Researcher: The target is a DUF6438 domain-containing protein from Mucilaginibacter, possibly just one domain of it: MKYCLMFFTTLIFLAACDKQSRRNNEITKIEIATTGCFGFCQPTVVSVDSSLTYRYWGEKPYFLSSTDSGKNKKLIGYYSAKISQAYWDTLNMKLENINYKRLDTMYNYTVDDESLEVFIHYGHEVKRIRAQSGSLPNGVGEAFYYIIKSYKVVKPAPTKDTFIFESKLKPFPGSDVRDIRFPPPTKKEKED

The starting binder is a 63-residue helical minibinder: MEELISILEKIKDSPEAGDEDKFYDALAELRENYPGVFAAVHRNQGPGFLYYLQALIRHYKNL

Backbone model:
């Protein structure tokens, strides 16, 4: 009789702990889109939300690296998964640690790298950031690229569903324009 | 002129070999030493990228 009550009480605690272990995150959705770049960059979009729904899209880059295999294989097409609450908490922590609310909305002083568009929904607000990857402060870039590359950890499954994402970023900027003008072969003067 | 053509040929040839490091190293060298040429190469990324590079190299070889 006592052992049955203790065992029943223990089961109730496990259920209650499971419900109460969930973190109360302010962020409700994260979306990060990237463009292709010269050759090997992959256009991607990752979207993840507080319902623990993970959605991913990738496009074929113009060239595949000789090291693209196994765990490094690029995902092409639409993918989805459910993530754990613990992983959702980790993604939130990455953005909170960089103080996402206080970031600028534009980081675009470099030219030659992939473009990003970031949407962070929190409460009734949306933080939208447009950037060139090389223009991001180091800690900020690390957080965003952790999320962009999260498919390597989440390992989402391919799906026939097609997703509509918030980002309007073109996968390959400049692909509709051909400029055959040939610049002069002017070498830059060395500073010193 | 040989230096510039060598850099452009690395950029043209490394993608077919799948050599990502060589590709980006050559792009960085182009940007650092020939920023006007880099801007034109960057502007022409996309489906015709290798065609543009071949034409650019041919143009410089004929100067």
């Amino acid at each position: 009789m006592k052992y049955c009550l203790m065992f029943f009480t223990t089961l109730i605690f496990l259920a209650a702990c499971d419900k109460q272990s969930r973190r109360n995150n302010e962020i409700t959705k994260i979306e990060i889109a990237t463009t292709g770049c010269f050759g090997f960059c992959q256009p991607t979009v990752v979207s993840v939300d507080s319902s623990l729904t993970y959605r991913y899209w990738g496009e074929k880059p113009y060239f595949l690296s000789s090291t693209d295999s196994g765990k490094n294989k690029k995902l092409i097409g639409y993918y989805s998964a459910k993530i754990s609450q613990a992983y959702w908490d980790t993604l939130n922590m990455k953005l909170e640690n960089i103080n996402y609310k206080r970031l600028d909305t534009m980081y675009n002083y470099t030219v030659d790298d992939e473009s990003l568009e970031v949407f962070i929904h929190y409460g009734h607000e949306v933080k939208r950031i447009r950037a060139q990857s090389g223009s991001l402060p180091n800690g900020v870039g690390e957080a965003f690229y952790y999320i962009i590359k999260s498919y390597k950890v989440v390992k989402p499954a391919p799906t026939k569903d097609t997703f509509i994402f918030e980002s309007k970023l073109k996968p390959f900027p400049g692909s509709d324009v051909r400029d055959i003008r040939f610049p002069p072969p002017t070498k830059k003067e060395k500073e010193d | 002129m040989e230096e510039l053509i060598s850099i452009l040929e690395k950029i043209k040839d490394s993608p077919e070999a799948g050599d990502e490091d060589k590709f980006y190293d050559a792009l960085a060298e182009l940007r650092e030493n020939y920023p006007g040429v880099f801007a034109a190469v960057h502007r022409n990324q996309g489906p015709g990228f290798l065609y543009y590079l071949q034409a650019l190299i041919r143009h410089y070889k004929n100067l």

Where does it sit?

Modeller: On target loops, including F38 to F40, Y62 to S66, D112 and the proline-rich stretch from F182 to K188. All structures and outcomes here are computed, not measured.

Researcher: What comes of changing the binder's S to M at position 14 and A to G at position 55?

Modeller: This mutant underperforms in silico and has no reliable placement. S14 in helix 1 makes no consistent contact, while A55 in helix 4 rests on target F182. Glycine removes a methyl group and may loosen the helix, though either mutation could be responsible.

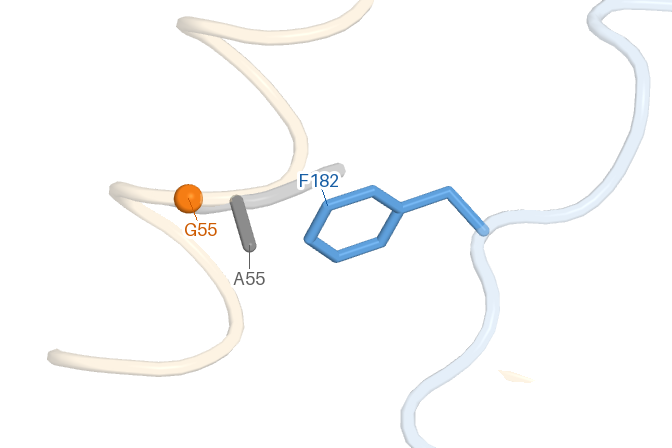
A to G at position 55 beside target F182, with the old side chain gray, the new one orange and target residues blue. Each close-up shows one of several predicted models, with close polar atoms joined by dashes; the discussion ignores those that don't recur across predictions.

Researcher: And P to A at position 15, in helix 1?

Modeller: The predicted effect is positive, making this the running best. Both residues touch target F63, and binder Y24 loses a hydrogen bond to the backbone of target F38, so contacts don't explain the gain. Alanine may simply suit the helix better.

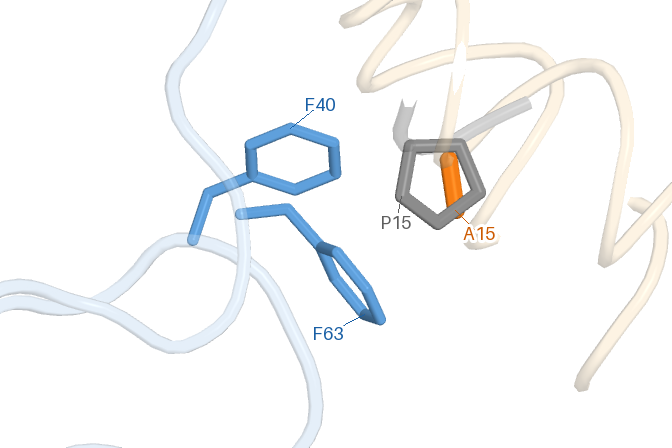
P to A at position 15, with target F40 and F63.

Researcher: What about E to R at position 20, in helix 2?

Modeller: That is expected to hurt. Binder E20 lies against target F40 and S65 and hydrogen-bonds to the serine. With arginine the model cannot place the binder confidently, perhaps because it cannot accept that bond as a carboxylate can.

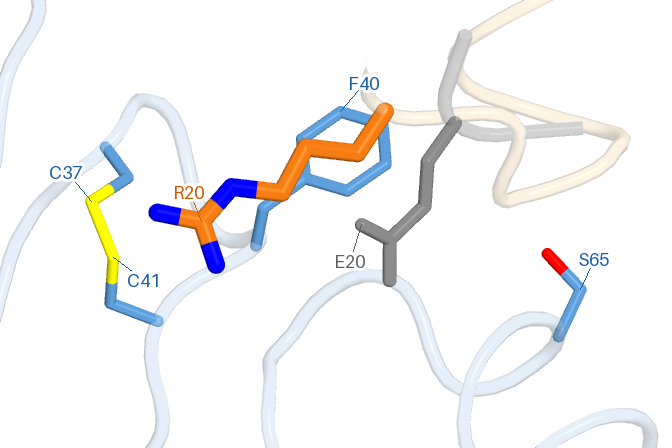
E to R at position 20, with target C37, F40, C41 and S65.

Researcher: Suppose we change Y to E at position 34 and L to Q at position 56.

Modeller: The predicted effect is strongly negative, with no dependable pose. The binder's loop residue Y34 lies along target T186 and K187, and its L56 meets target F182. Making both more polar probably weakens packing along this stretch.

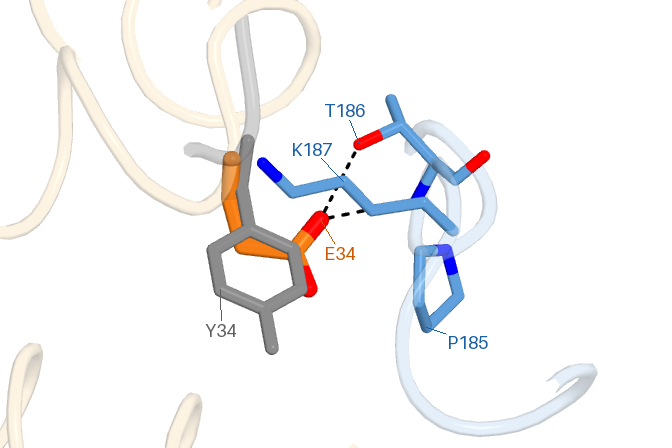
Y to E at position 34, with target P185, T186 and K187.

Researcher: How about A to Q at position 15, A to N at 17, G to S at 46 and H to L at 59?

Modeller: The mutant underperforms badly in silico, and its placement is uncertain. Binder A15 and H59 contact target F63 and F182 respectively, whereas A17 and G46 only graze the target. No single mutation can be blamed.

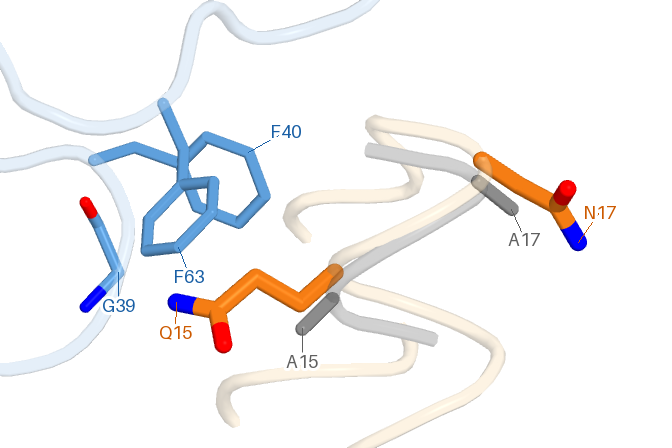
A to Q at position 15 and A to N at 17, with target G39, F40 and F63.

Researcher: What do L to Q at position 27 and Q to F at position 45 do?

Modeller: They are expected to help greatly, and both enter the running best. In helix 2, Q27 keeps leucine's contact with target F38 and adds a hydrogen bond to its backbone. In the binder's loop, Q45 reaches only target F38, while F45 spans target C37, F38, G39, Y62 and F63. A flat ring plausibly suits this aromatic patch, but the two mutations share the credit.

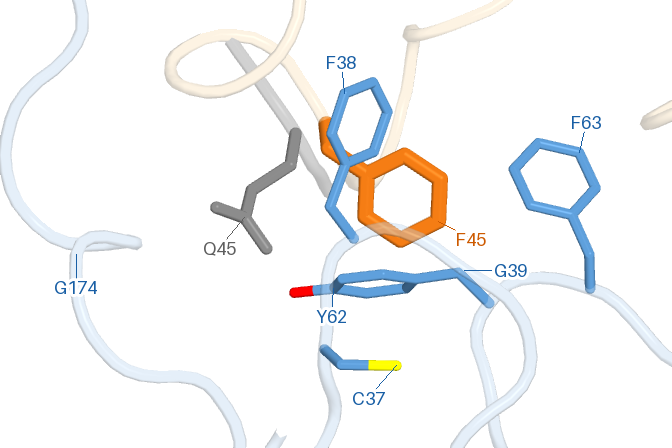
Q to F at position 45, with target C37, F38, G39, Y62, F63 and G174.

Researcher: Take R to H at position 31, E to D at 32, F to G at 45 and Y to H at 60.

Modeller: Expect those to hurt considerably, as no convincing pose emerges. Binder E32 hardly touches the target, but R31 forms a salt bridge with target D112, F45 covers the aromatic patch, and Y60 hydrogen-bonds to the backbone of target P183. Losing any of these could matter.

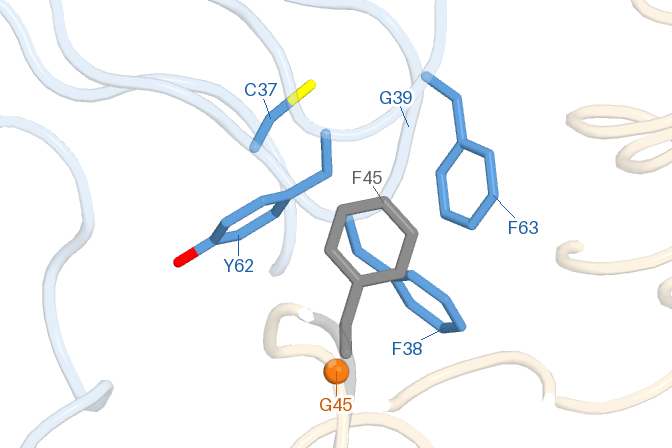
F to G at position 45, laid onto the earlier design's pose, with target C37, F38, G39, Y62 and F63.

Researcher: And E to D at position 3, K to R at 10, G to D at 46 and Y to E at 51?

Modeller: This mutant outperforms in silico and becomes the running best. Binder D3 keeps the salt bridge to target K187, position 46 still just brushes target Y62 and R178, and positions 10 and 51 make no lasting contact. Elsewhere, binder Y34 gains contact with target P185, and N33 loses it with target K187. These small shifts don't clearly explain the improvement.

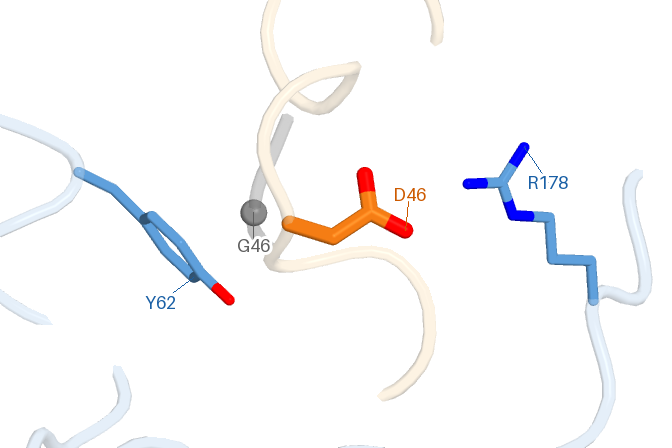
G to D at position 46, with target Y62 and R178.

Researcher: What follows from A to N at position 15, F to H at 23, E to A at 32 and V to F at 37?

Modeller: A large negative effect is predicted. Binder N15 adds contact with target F40, position 37 stays on target P183, and position 32 remains peripheral. However, H23 in helix 2 loses phenylalanine's contact with target F38, as does the binder's own F38, and binder Y24 loses its hydrogen bond to the backbone of target F40. Weaker packing here may outweigh the contacts gained.

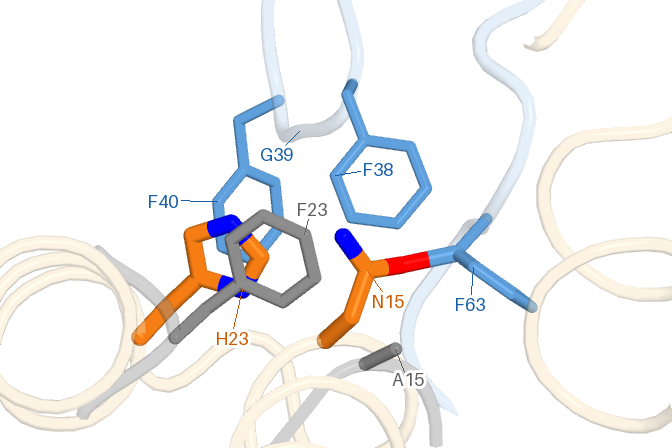
F to H at position 23 and A to N at 15, with target F38, G39, F40 and F63.

Researcher: How do E to K at position 20 and F to Y at position 49 fare?

Modeller: They underperform in silico by a wide margin. Binder E20 sits near the like-charged target D68, so lysine might seem attractive, but it loses the hydrogen bond to target S65. In helix 4, Y49 keeps phenylalanine's contact with target F63 but not F38, and binder Q27 loses its hydrogen bond. Any charge benefit appears insufficient.

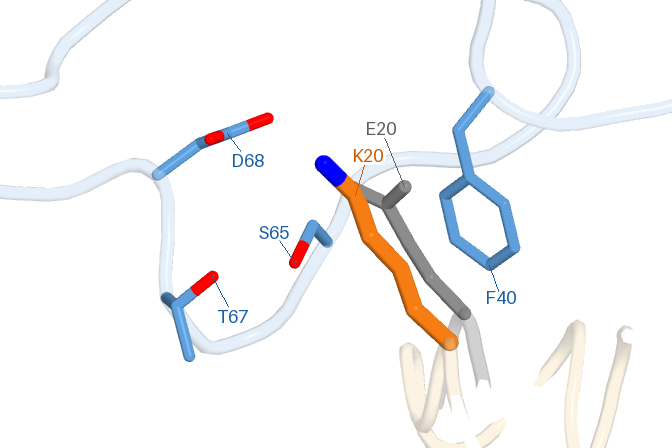
E to K at position 20, with target F40, S65, T67 and D68.

Researcher: Consider E to Y at position 20 with F to M at position 45.

Modeller: That pair is expected to hurt a great deal, leaving the pose unresolved. It removes both the carboxylate bonded to target S65 and the ring on the aromatic patch. Flexible methionine may cover that patch poorly, though its effect isn't isolated.

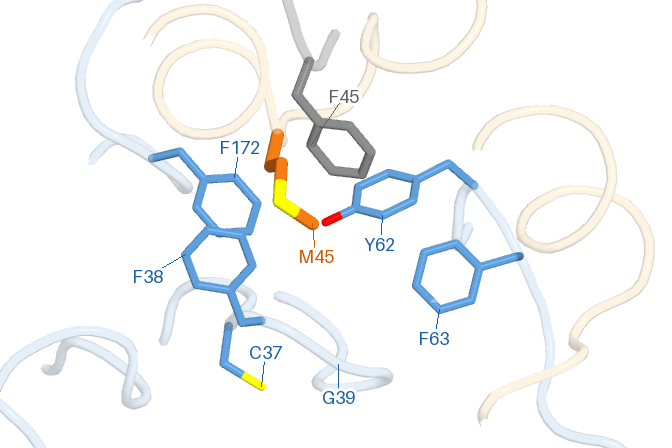
F to M at position 45, with target C37, F38, G39, Y62, F63 and F172.

Researcher: What about L to I at position 63, the binder's C-terminus?

Modeller: The predicted effect is about neutral, so the running best keeps leucine. Both side chains rest on target P185, which suggests this contact tolerates either shape.

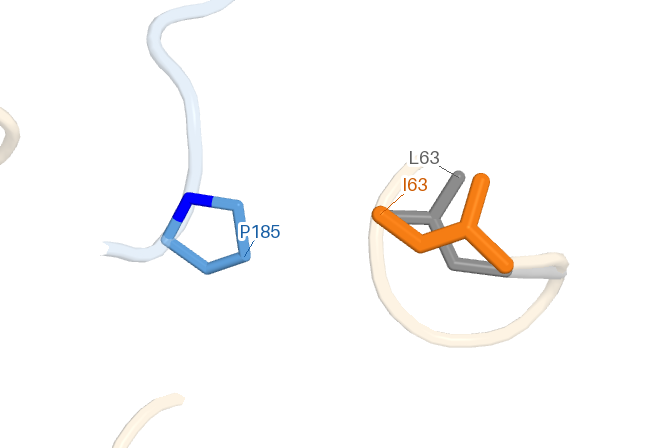
L to I at position 63, with target P185.

Researcher: And F to Y at position 23 with Y to N at position 52?

Modeller: In silico, the mutant underperforms severely and lacks a trustworthy pose. Binder F23 lies against target F38, G39 and F40, where an added hydroxyl may fit poorly. Asparagine also removes the ring that binder Y52 sets against target F182. Either could account for the drop.

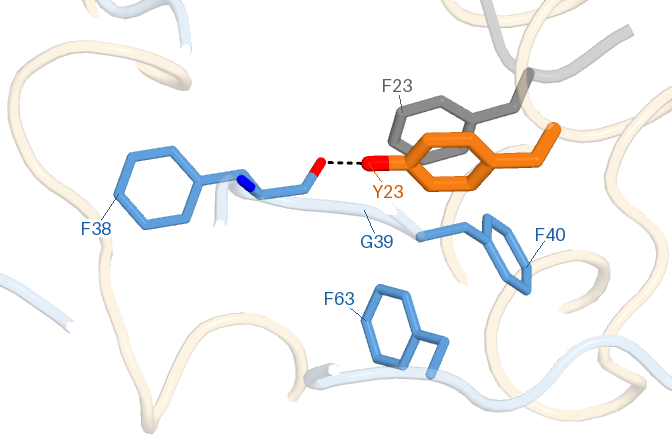
F to Y at position 23, with target F38, G39, F40 and F63.

Researcher: Suppose we change F to L at position 45 and H to L at position 59.

Modeller: The predicted effect is sharply negative, with no settled placement. Leucines replace the rings on the aromatic patch and on target F182. Hydrophobicity alone may not suffice, but neither mutation is tested separately.

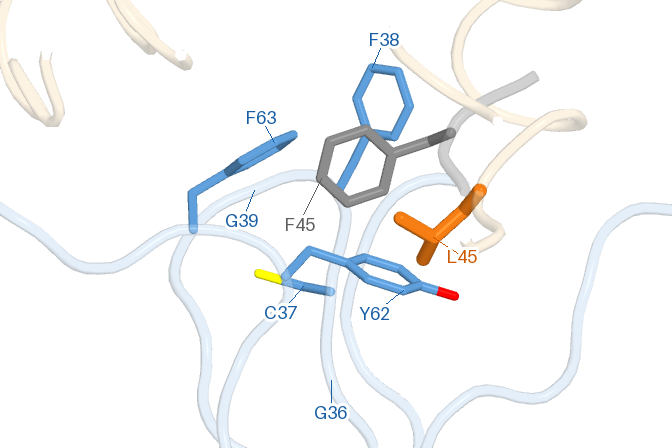
F to L at position 45, with target G36, C37, F38, G39, Y62 and F63.

Researcher: What does Y to K at position 60, in helix 4, do?

Modeller: It is expected to hurt substantially. Tyrosine lies on target P185 and hydrogen-bonds to the backbone of target P183, while lysine holds no consistent contact. The pose shifts, and binder M1, D3 and N33 lose interactions with target P185, K187 and K188 respectively. Y60 therefore seems to anchor this side.

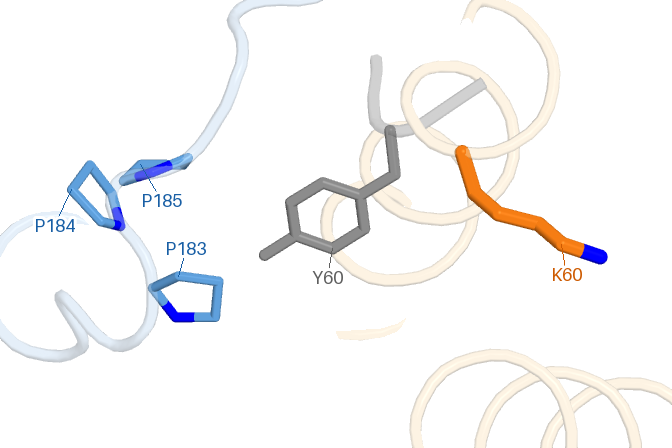
Y to K at position 60, with target P183, P184 and P185.

Researcher: Which design comes out best overall?

Modeller: The one carrying D3, R10, A15, Q27, F45, D46 and E51. It far outperforms the start in silico, with a confidently predicted interface: MEDLISILERIKDSAEAGDEDKFYDAQAELRENYPGVFAAVHRNFDPGFLEYLQALIRHYKNL

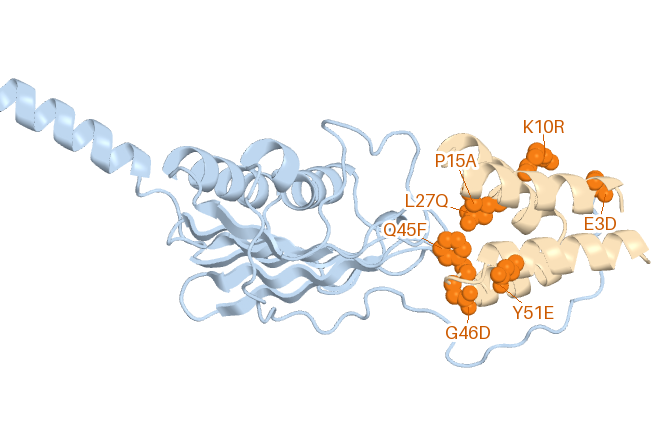
The final complex, with the target pale blue, the binder pale orange and side chains that differ from the start as orange spheres.

Researcher: So what does this target want from a binder?

Modeller: The predictions favor aromatic rings at binder positions 23, 45 and 49 around target F38 and F63, with Q27 bonding to the backbone of target F38 and alanine rather than proline at 15. They favor E20 beside target S65, and Y60 on the proline-rich stretch, supported by Y34, Y52, A55, L56 and H59. The favored design also keeps salt bridges from binder D3 to target K187 and binder R31 to target D112, and position 63 accepts leucine or isoleucine.

The predictions most directly argue against arginine at 20 and lysine at 60. They also discourage replacing the phenylalanines at 23, 45 and 49 or making the contacts with target F182 more polar, though that evidence comes from combined mutations.